# Side-chain edits in a nanobody directed at RNA polymerase sigma-54 factor

The site on this gammaproteobacterial RNA polymerase sigma-54 factor poses a mixed chemical problem. Nonpolar side chains on two helices and their adjoining loops lie among amides, hydroxyls and acidic groups, so a binder must cover the former without stranding the latter. All structures and binding effects described here were computed, and none was measured.

Target sequence: MAAKDLRDCLLIQLSQFDKTTPWLEEARLIISDHLDLLANHDFRTLMRVTRLKEDVLKEAVNLIQSLDRARAVDPDWRT

Starting nanobody (VHH): QVQLQESGGGLVQAGGSLRLSCAASGSTRNILFVGWYRQAPGKEREFVAGILRSGGTLYADSVKGRFTISRDNDTVYLQMNSLKPEDTAVYYCAALARYSPNSYDYTYYWGQGTQVTVSS

Co-folded model of the target and the binder:
């Protein structure tokens, strides 16, 4: 099955992390409700609407940015 | 298909150090995340530390400042300093990786675990 949109692709990947992994709920919130703000690098608005502190937001965004995007080139974990 | 082999566990006195290794083989380019988890007898498995494909690191609050995760090619290391008896557990390396090139689904691949015992 090919992903129909980026949001679904990211949410499916996120759901497969072990539940004790930190920042999953914060990352899910951003992907589900505010992906457009992340795509536009509007971190100030992201902090306001998610009520996340800057350090927490940075961790959640780092997790999201590590996920596969539905693109032509497969990521290489070693790079 | 990813295979993981842990090493470096053992017996150490409180305050001591150990370095765990997790050597990955197989389709390692498909790995998204490598984490260390631990399970003490009678307790649920818990996250310890992880490293993302981006190089970003994650730590459980209980180990911050004492443990450091790092990666060199397909081997992930966990440097454990200032060890406490409460750190006694079987430590498992786990990789979250894509299992099919035609899917964005991922699964965990687990190592067999390495025992860490911290005596007082």
């Amino acid at each position: 099955m090919a992903a129909k949109d980026l949001r679904d692709c990211l949410l499916i990947q996120l759901s497969q992390f072990d539940k004790t992994t930190p920042w999953l709920e914060e990352a899910r919130l951003i992907i589900s409700d505010h992906l457009d703000l992340l795509a536009n690098h509007d971190f100030r608005t992201l902090m306001r609407v998610t009520r996340l502190k800057e350090d927490v937001l940075k961790e959640a965004v780092n997790l999201i940015q590590s996920l596969d995007r539905a693109r032509a080139v497969d990521p290489d974990w070693r790079t | 298909q990813v295979q993981l082999q842990e090493s470096g566990g053992g017996l150490v006195q409180a305050g001591g150090s150990l370095r765990l290794s997790c050597a990955a083989s197989g389709s390692t380019r498909n790995i998204l995340f490598v984490g260390w988890y631990r399970q003490a007898p009678g307790k649920e498995r818990e996250f310890v530390a992880g490293i993302l494909r981006s190089g970003g690191t994650l730590y459980a609050d209980s180990v911050k400042g004492r443990f450091t995760i790092s990666r060199d090619n397909d081997t992930v290391y966990l440097q454990m300093n200032s060890l406490k008896p409460e750190d006694t557990a079987v430590y498992y390396c786990a990789a979250l990786a894509r299992y099919s090139p035609n899917s964005y689904d991922y699964t965990y691949y687990w190592g067999q675990g390495t025992q860490v015992t911290v005596s007082s």

Residues are numbered sequentially along each chain, not by an antibody convention. In the starting model, nanobody framework residues Y37, R45 and F47 engaged the target loop from D18 to P22, while L32, F33, L96 and Y108 gathered around target F17. Nanobody L52 lay against the target helix bearing N62, L63 and S66, and nanobody R53 and R98 formed salt bridges with target D68.

Each step edited the nanobody and was compared with the baseline, the best design up to that point.

## 1. L58->A

L58->A in CDR2 gave a poorer predicted binder. The leucine had only grazed target T21, P22, W23 and E59, yet the alanine variant could not be placed reliably. Even light nonpolar cover here may have helped seat the nanobody.

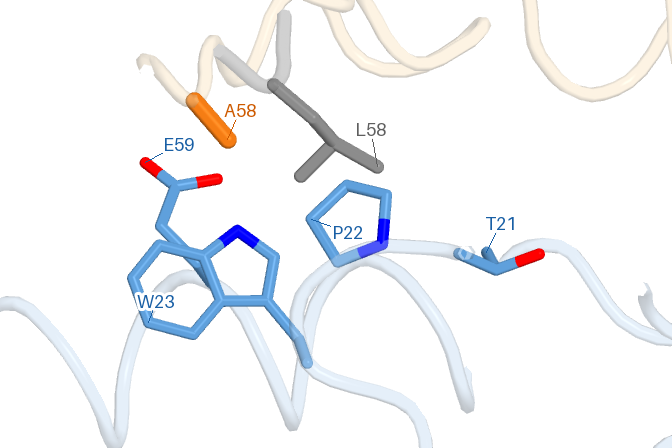
L58->A near target T21, P22, W23 and E59, with the old side chain gray, the new one orange and target residues blue. Throughout, dashed lines are the polar contacts of just the one model drawn; a bond that most other predictions lack is treated as absent in the text.

## 2. F33->Y

F33->Y in CDR1 was predicted to be neutral and was not adopted. Either ring rested against target F17. Nanobody Y37 and F47 lost their hydrogen bonds to target T21 and T20, and F47 drew away from T21, with no evident net cost.

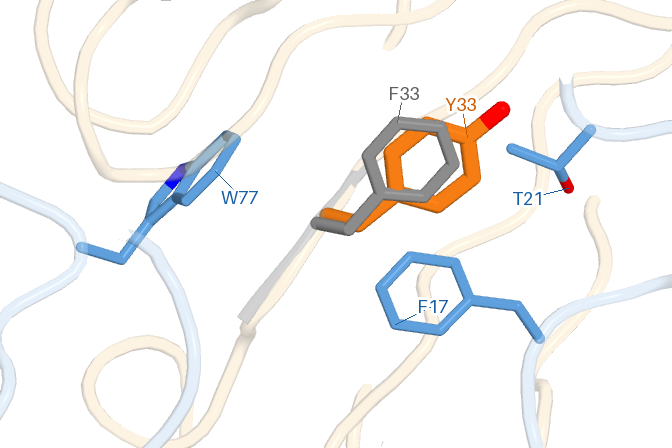
F33->Y with target F17, T21 and W77.

## 3. Y108->N

Predicted binding was much stronger after Y108->N in CDR3, and this variant became the baseline. The tyrosine had covered target F17 and D18 and hydrogen-bonded to the D18 backbone, whereas asparagine bonded to the backbone of target Q16. Nanobody F33 also gained contact with target T21, and L58 settled onto target P22 and W23. A compact amide suits exposed backbone, and removing the large ring may have let the target loop sit closer.

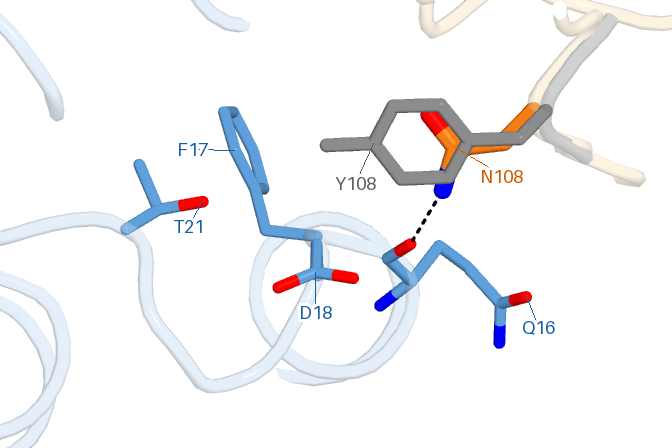
Y108->N with target Q16, F17, D18 and T21.

## 4. L32->N and G56->A

Together, L32->N in CDR1 and G56->A in CDR2 were predicted to be strongly deleterious. L32 had leaned on target L67 and G56 had skimmed target N62, but the variant yielded no dependable model of the complex. A polar amide beside leucine, or reduced backbone freedom at position 56, could have been responsible.

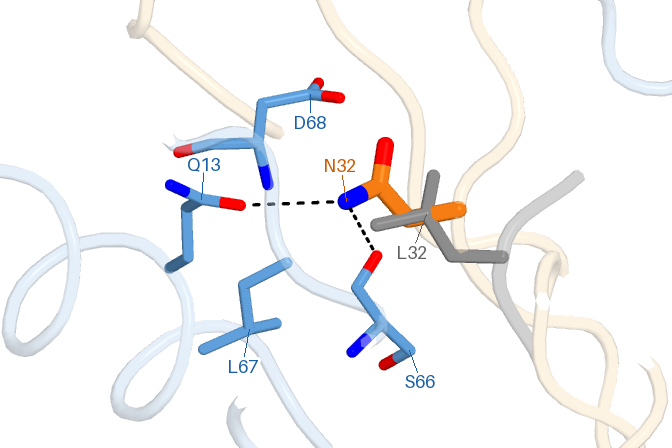
L32->N near target Q13, S66, L67 and D68.

## 5. G56->A and N108->R

Combining G56->A with N108->R produced a much poorer predicted binder, whose placement was uncertain. Arginine is probably too long to reproduce the asparagine's bond to the target Q16 backbone. However, G56->A was shared with step 4 and could have contributed to both losses.

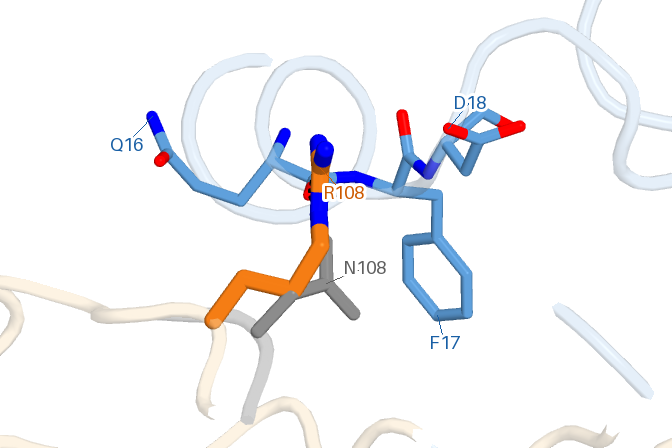
N108->R near target Q16, F17 and D18.

## 6. S54->A and L58->Y

With the CDR2 edits S54->A and L58->Y, predicted binding was far weaker. S54 had been at the fringe of target N62 and S66, and L58 had rested on target P22 and W23. No reliable arrangement emerged for the variant. Tyrosine may have crowded the leucine's space, although loss of the serine hydroxyl could also have mattered.

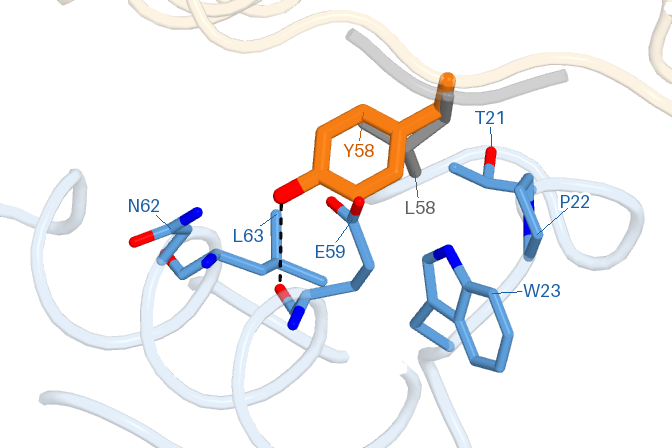
L58->Y near target T21, P22, W23, E59, N62 and L63.

## 7. G56->R

G56->R alone was predicted to be deleterious. Arginine made fuller contact with target N62 than glycine had, so the contacts did not explain the loss. The CDR2 turn may favor backbone angles that glycine adopts most easily.

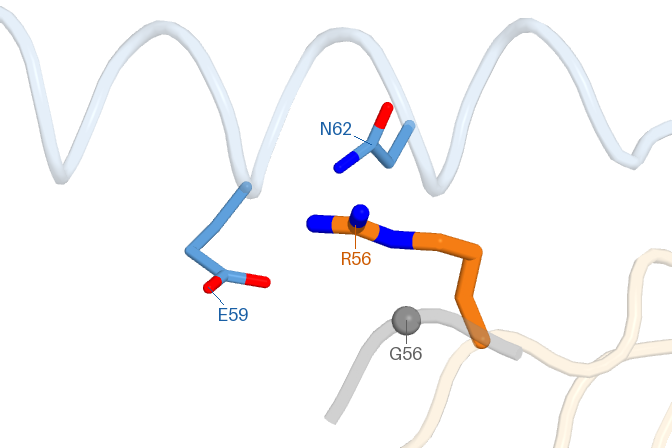
G56->R with target E59 and N62.

## 8. L32->V and S54->N

The variant carrying L32->V and S54->N was a far poorer predicted binder. Valine lost the leucine's contact with target L67 and only brushed D68, while asparagine lay against target S66. Nanobody Y104 gained target A70 and Y106 hydrogen-bonded to target Q13, but F33 lost target T21. As in step 4, leaving L67 uncovered was a plausible cause that could not be separated from the second edit.

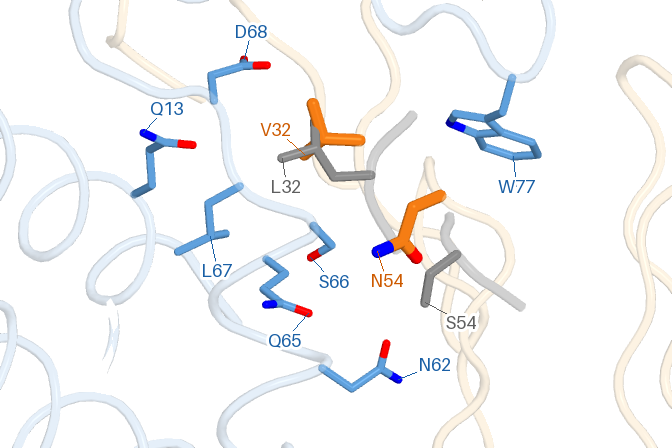
S54->N and L32->V with target Q13, N62, Q65, S66, L67, D68 and W77.

## 9. Y106->R

Y106->R in CDR3 sharply weakened predicted binding. The tyrosine had stretched across target Q13, Q16 and D68 and hydrogen-bonded to D68; the arginine variant had no trustworthy placement. A positive charge might seem suited to aspartate, but apparently could not substitute for a flat ring with a hydroxyl.

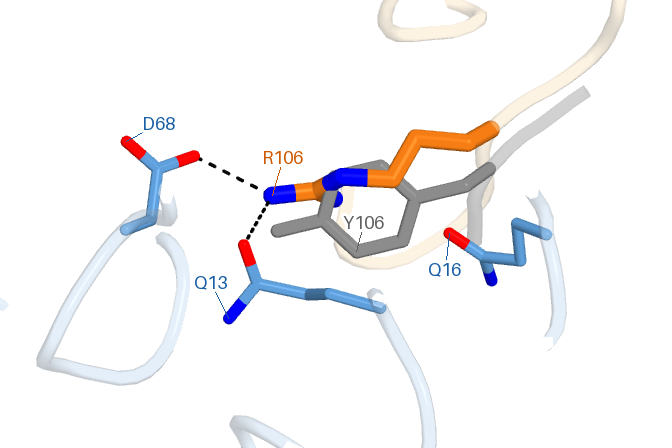
Y106->R near target Q13, Q16 and D68.

## 10. F33->L and L96->I

F33->L together with L96->I in CDR3 was predicted to be highly deleterious. F33 had contacted target F17 and T21, and L96 target Q16 and F17, but the edited complex could not be modelled with confidence. Both replacements were hydrophobic, suggesting that shape mattered around F17, whether the aromatic face at 33 or the branching at 96.

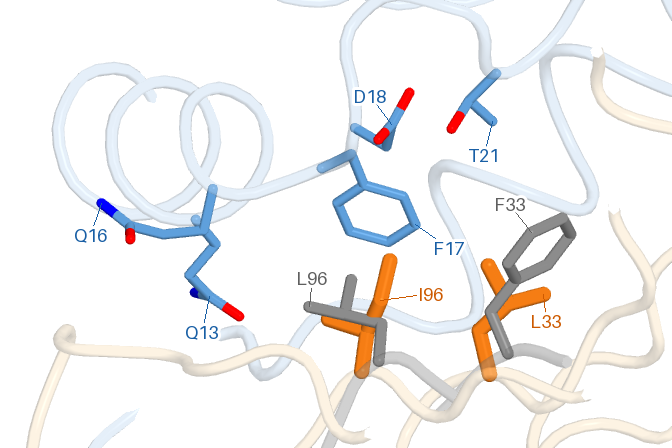
L96->I and F33->L with target Q13, Q16, F17, D18 and T21.

## 11. F33->L and R98->T

Pairing F33->L with R98->T in CDR3 gave a much poorer predicted binder, again without a well-defined complex. These edits removed both the ring beside target F17 and a salt bridge partner of target D68. The recurrence of F33->L cast suspicion on it, although losing the charge could also have sufficed.

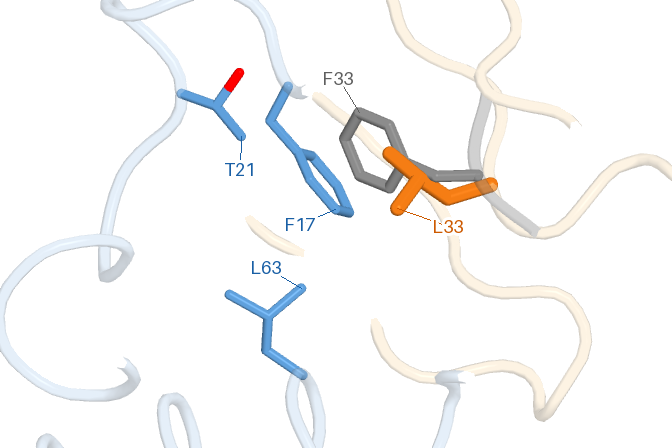
F33->L, with the variant laid onto the earlier design's pose, near target F17, T21 and L63.

## 12. L96->F and N102->K

Predicted binding was weaker with the CDR3 edits L96->F and N102->K. Phenylalanine kept target Q16 and F17 and added Q13, while lysine lost the asparagine's glancing contact with target D74. Nanobody R53, R71 and D74 gained polar links to target D74, W77 and R78, respectively. These additions did not explain the decline, although a rigid ring at 96 may have shifted the fit.

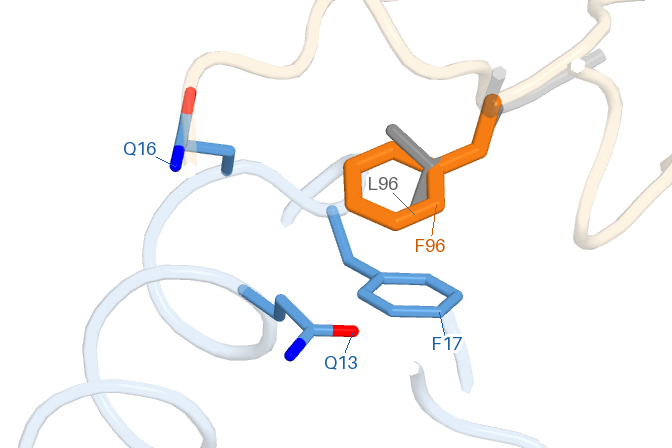
L96->F with target Q13, Q16 and F17.

## 13. N102->T and Y104->W

The CDR3 pair N102->T and Y104->W was predicted to be deleterious. Threonine made no persistent target contact, whereas tryptophan retained the tyrosine's contact with target C9 and spread onto D68, A70 and R71. The larger footprint brought no net benefit, and the responsible edit remained unclear.

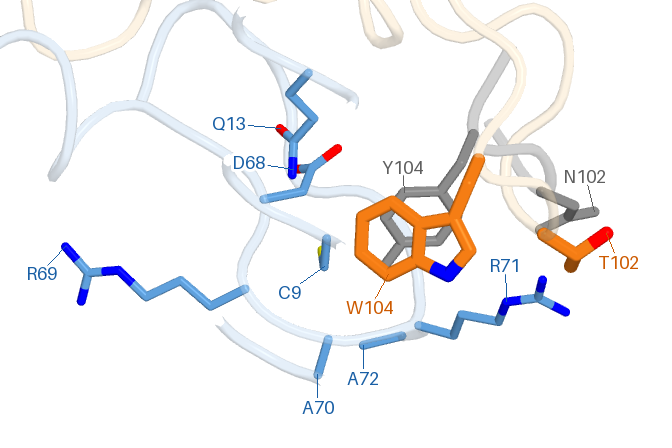
Y104->W and N102->T with target C9, Q13, D68, R69, A70, R71 and A72.

## 14. Y106->A

Y106->A made the nanobody a far poorer predicted binder, with no credible position on the target. A methyl group can neither span target Q13, Q16 and D68 nor hydrogen-bond to D68. Taken with step 9, this suggested a need for the tyrosine's particular shape and polarity.

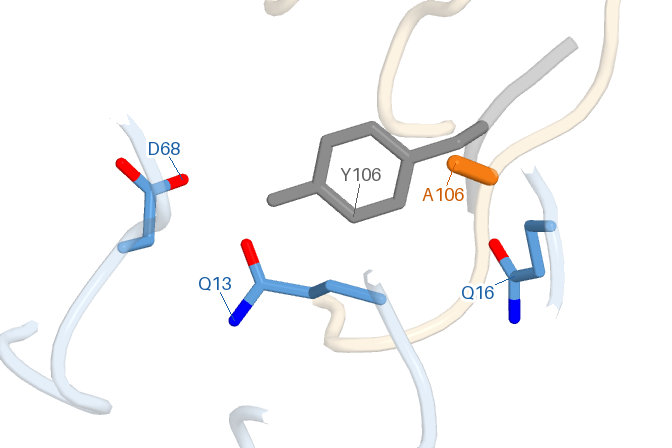
Y106->A near target Q13, Q16 and D68.

## 15. G56->Q and T57->N

The CDR2 edits G56->Q and T57->N weakened predicted binding. The original residues had lightly touched target N62 and E59, and neither amide found a lasting partner. Nanobody D74 formed a salt bridge with target R78, but Y106 no longer lay against target D68. The result was consistent with a preference for glycine at 56, without isolating it.

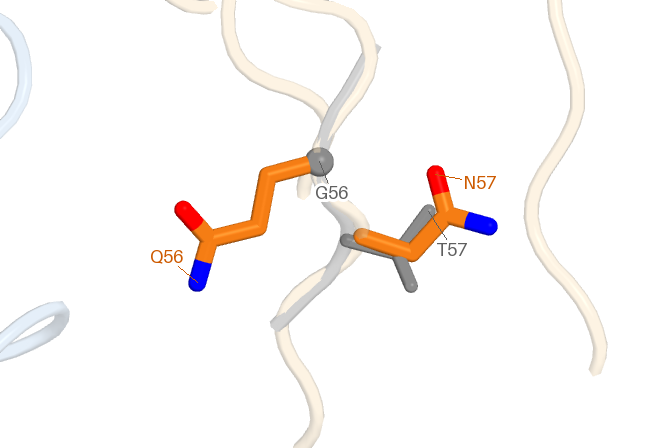
G56->Q and T57->N, with the old binder laid onto the new pose and no target residue close enough to draw.

## 16. T57->I and L96->M

T57->I with L96->M gave a better predicted binder, which became the baseline. Isoleucine, like threonine, only skirted target E59. Methionine kept the leucine's contacts with target Q16 and F17 and extended to Q13. Nanobody W110 also met target D18, while Y104 left target C9. A flexible, unbranched chain may have followed this helix surface well, although the two edits were not separated in this step.

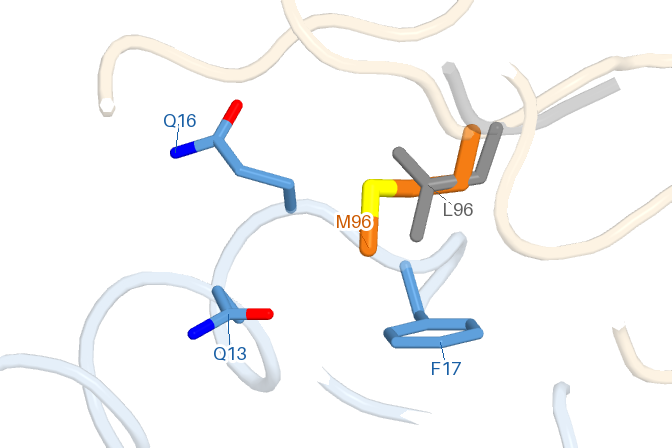
L96->M with target Q13, Q16 and F17.

## 17. F33->Y

On the new baseline, F33->Y was predicted to be deleterious. Tyrosine retained target F17 but lost T21, and a new hydrogen bond from nanobody Y104 to the target R71 backbone did not compensate. In step 2, F33 had no T21 contact to lose, which may explain why the same edit was neutral there.

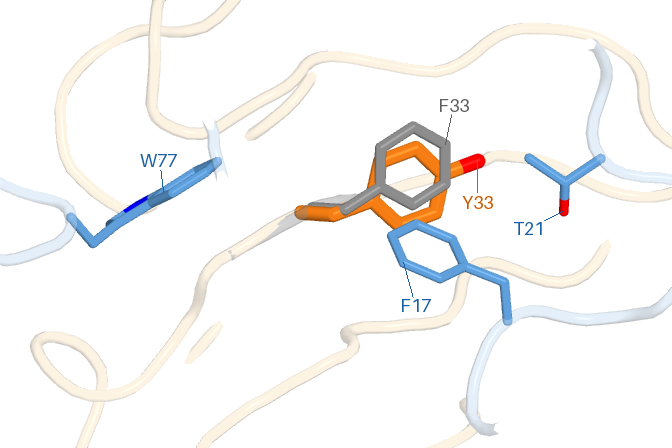
F33->Y beside target F17, T21 and W77.

## 18. I57->T

The reversion I57->T left predicted binding essentially unchanged, and the baseline kept I57. Both side chains were only marginally in contact with target E59. Because this variant retained M96, it pointed to L96->M as the source of the gain in step 16.

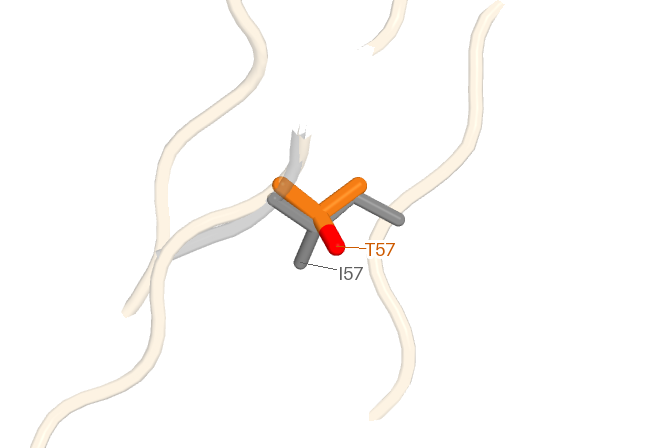
I57->T, with no target residue close enough to draw.

## 19. M96->L and N108->Q

With M96->L and N108->Q, predicted binding was weaker. Leucine gave up target Q13, and glutamine lost the hydrogen bond to the Q16 backbone, merely brushing target Q16, F17 and D18. Nanobody R71 and V76 gained contacts with target W77. The longer amide was probably out of register, but the return to leucine could itself have accounted for the decline.

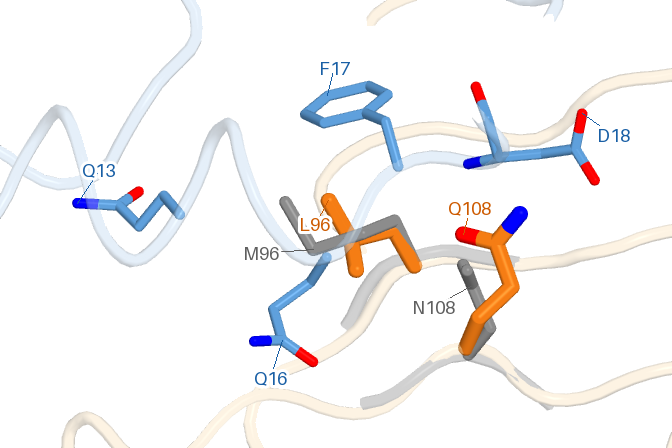
M96->L and N108->Q with target Q13, Q16, F17 and D18.

## The resulting design

The best design came from step 16 and carried T57->I, L96->M and Y108->N. It was a much better predicted binder than the starting nanobody, with moderate confidence in the modelled interface.

Final sequence: QVQLQESGGGLVQAGGSLRLSCAASGSTRNILFVGWYRQAPGKEREFVAGILRSGGILYADSVKGRFTISRDNDTVYLQMNSLKPEDTAVYYCAAMARYSPNSYDYTNYWGQGTQVTVSS

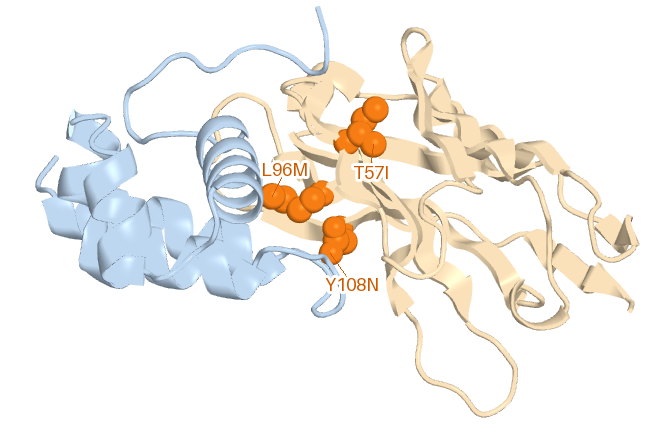
The whole final complex, with the target pale blue, the nanobody pale orange and side chains that differ from the start as orange spheres.

## What the predictions favor at this site

The predictions favor close-fitting side chains around target Q13, Q16 and F17. On the nanobody, these are a short amide at 108 for the Q16 backbone, a flexible methionine at 96, and phenylalanine at 33 against F17 and T21. Tyrosine at 106 is strongly preferred to arginine or alanine for spanning Q13, Q16 and D68.

The best model also keeps nanobody L58 on target P22 and W23 and, with less direct evidence, L32 on target L67 and R98 at target D68. Nanobody Y37, R45, F47 and W110 hold the target loop from D18 to P22, L52 covers the N62 helix, and R53 pairs with D68, although none of these was varied. Position 57 accepts threonine or isoleucine.

The predictions argue against replacing G56, shrinking L58 or restoring tyrosine at 108. Extra bulk at the margins and new links to the target's C-terminal tail appeared in poorer predicted binders, so added contact alone is an unreliable guide.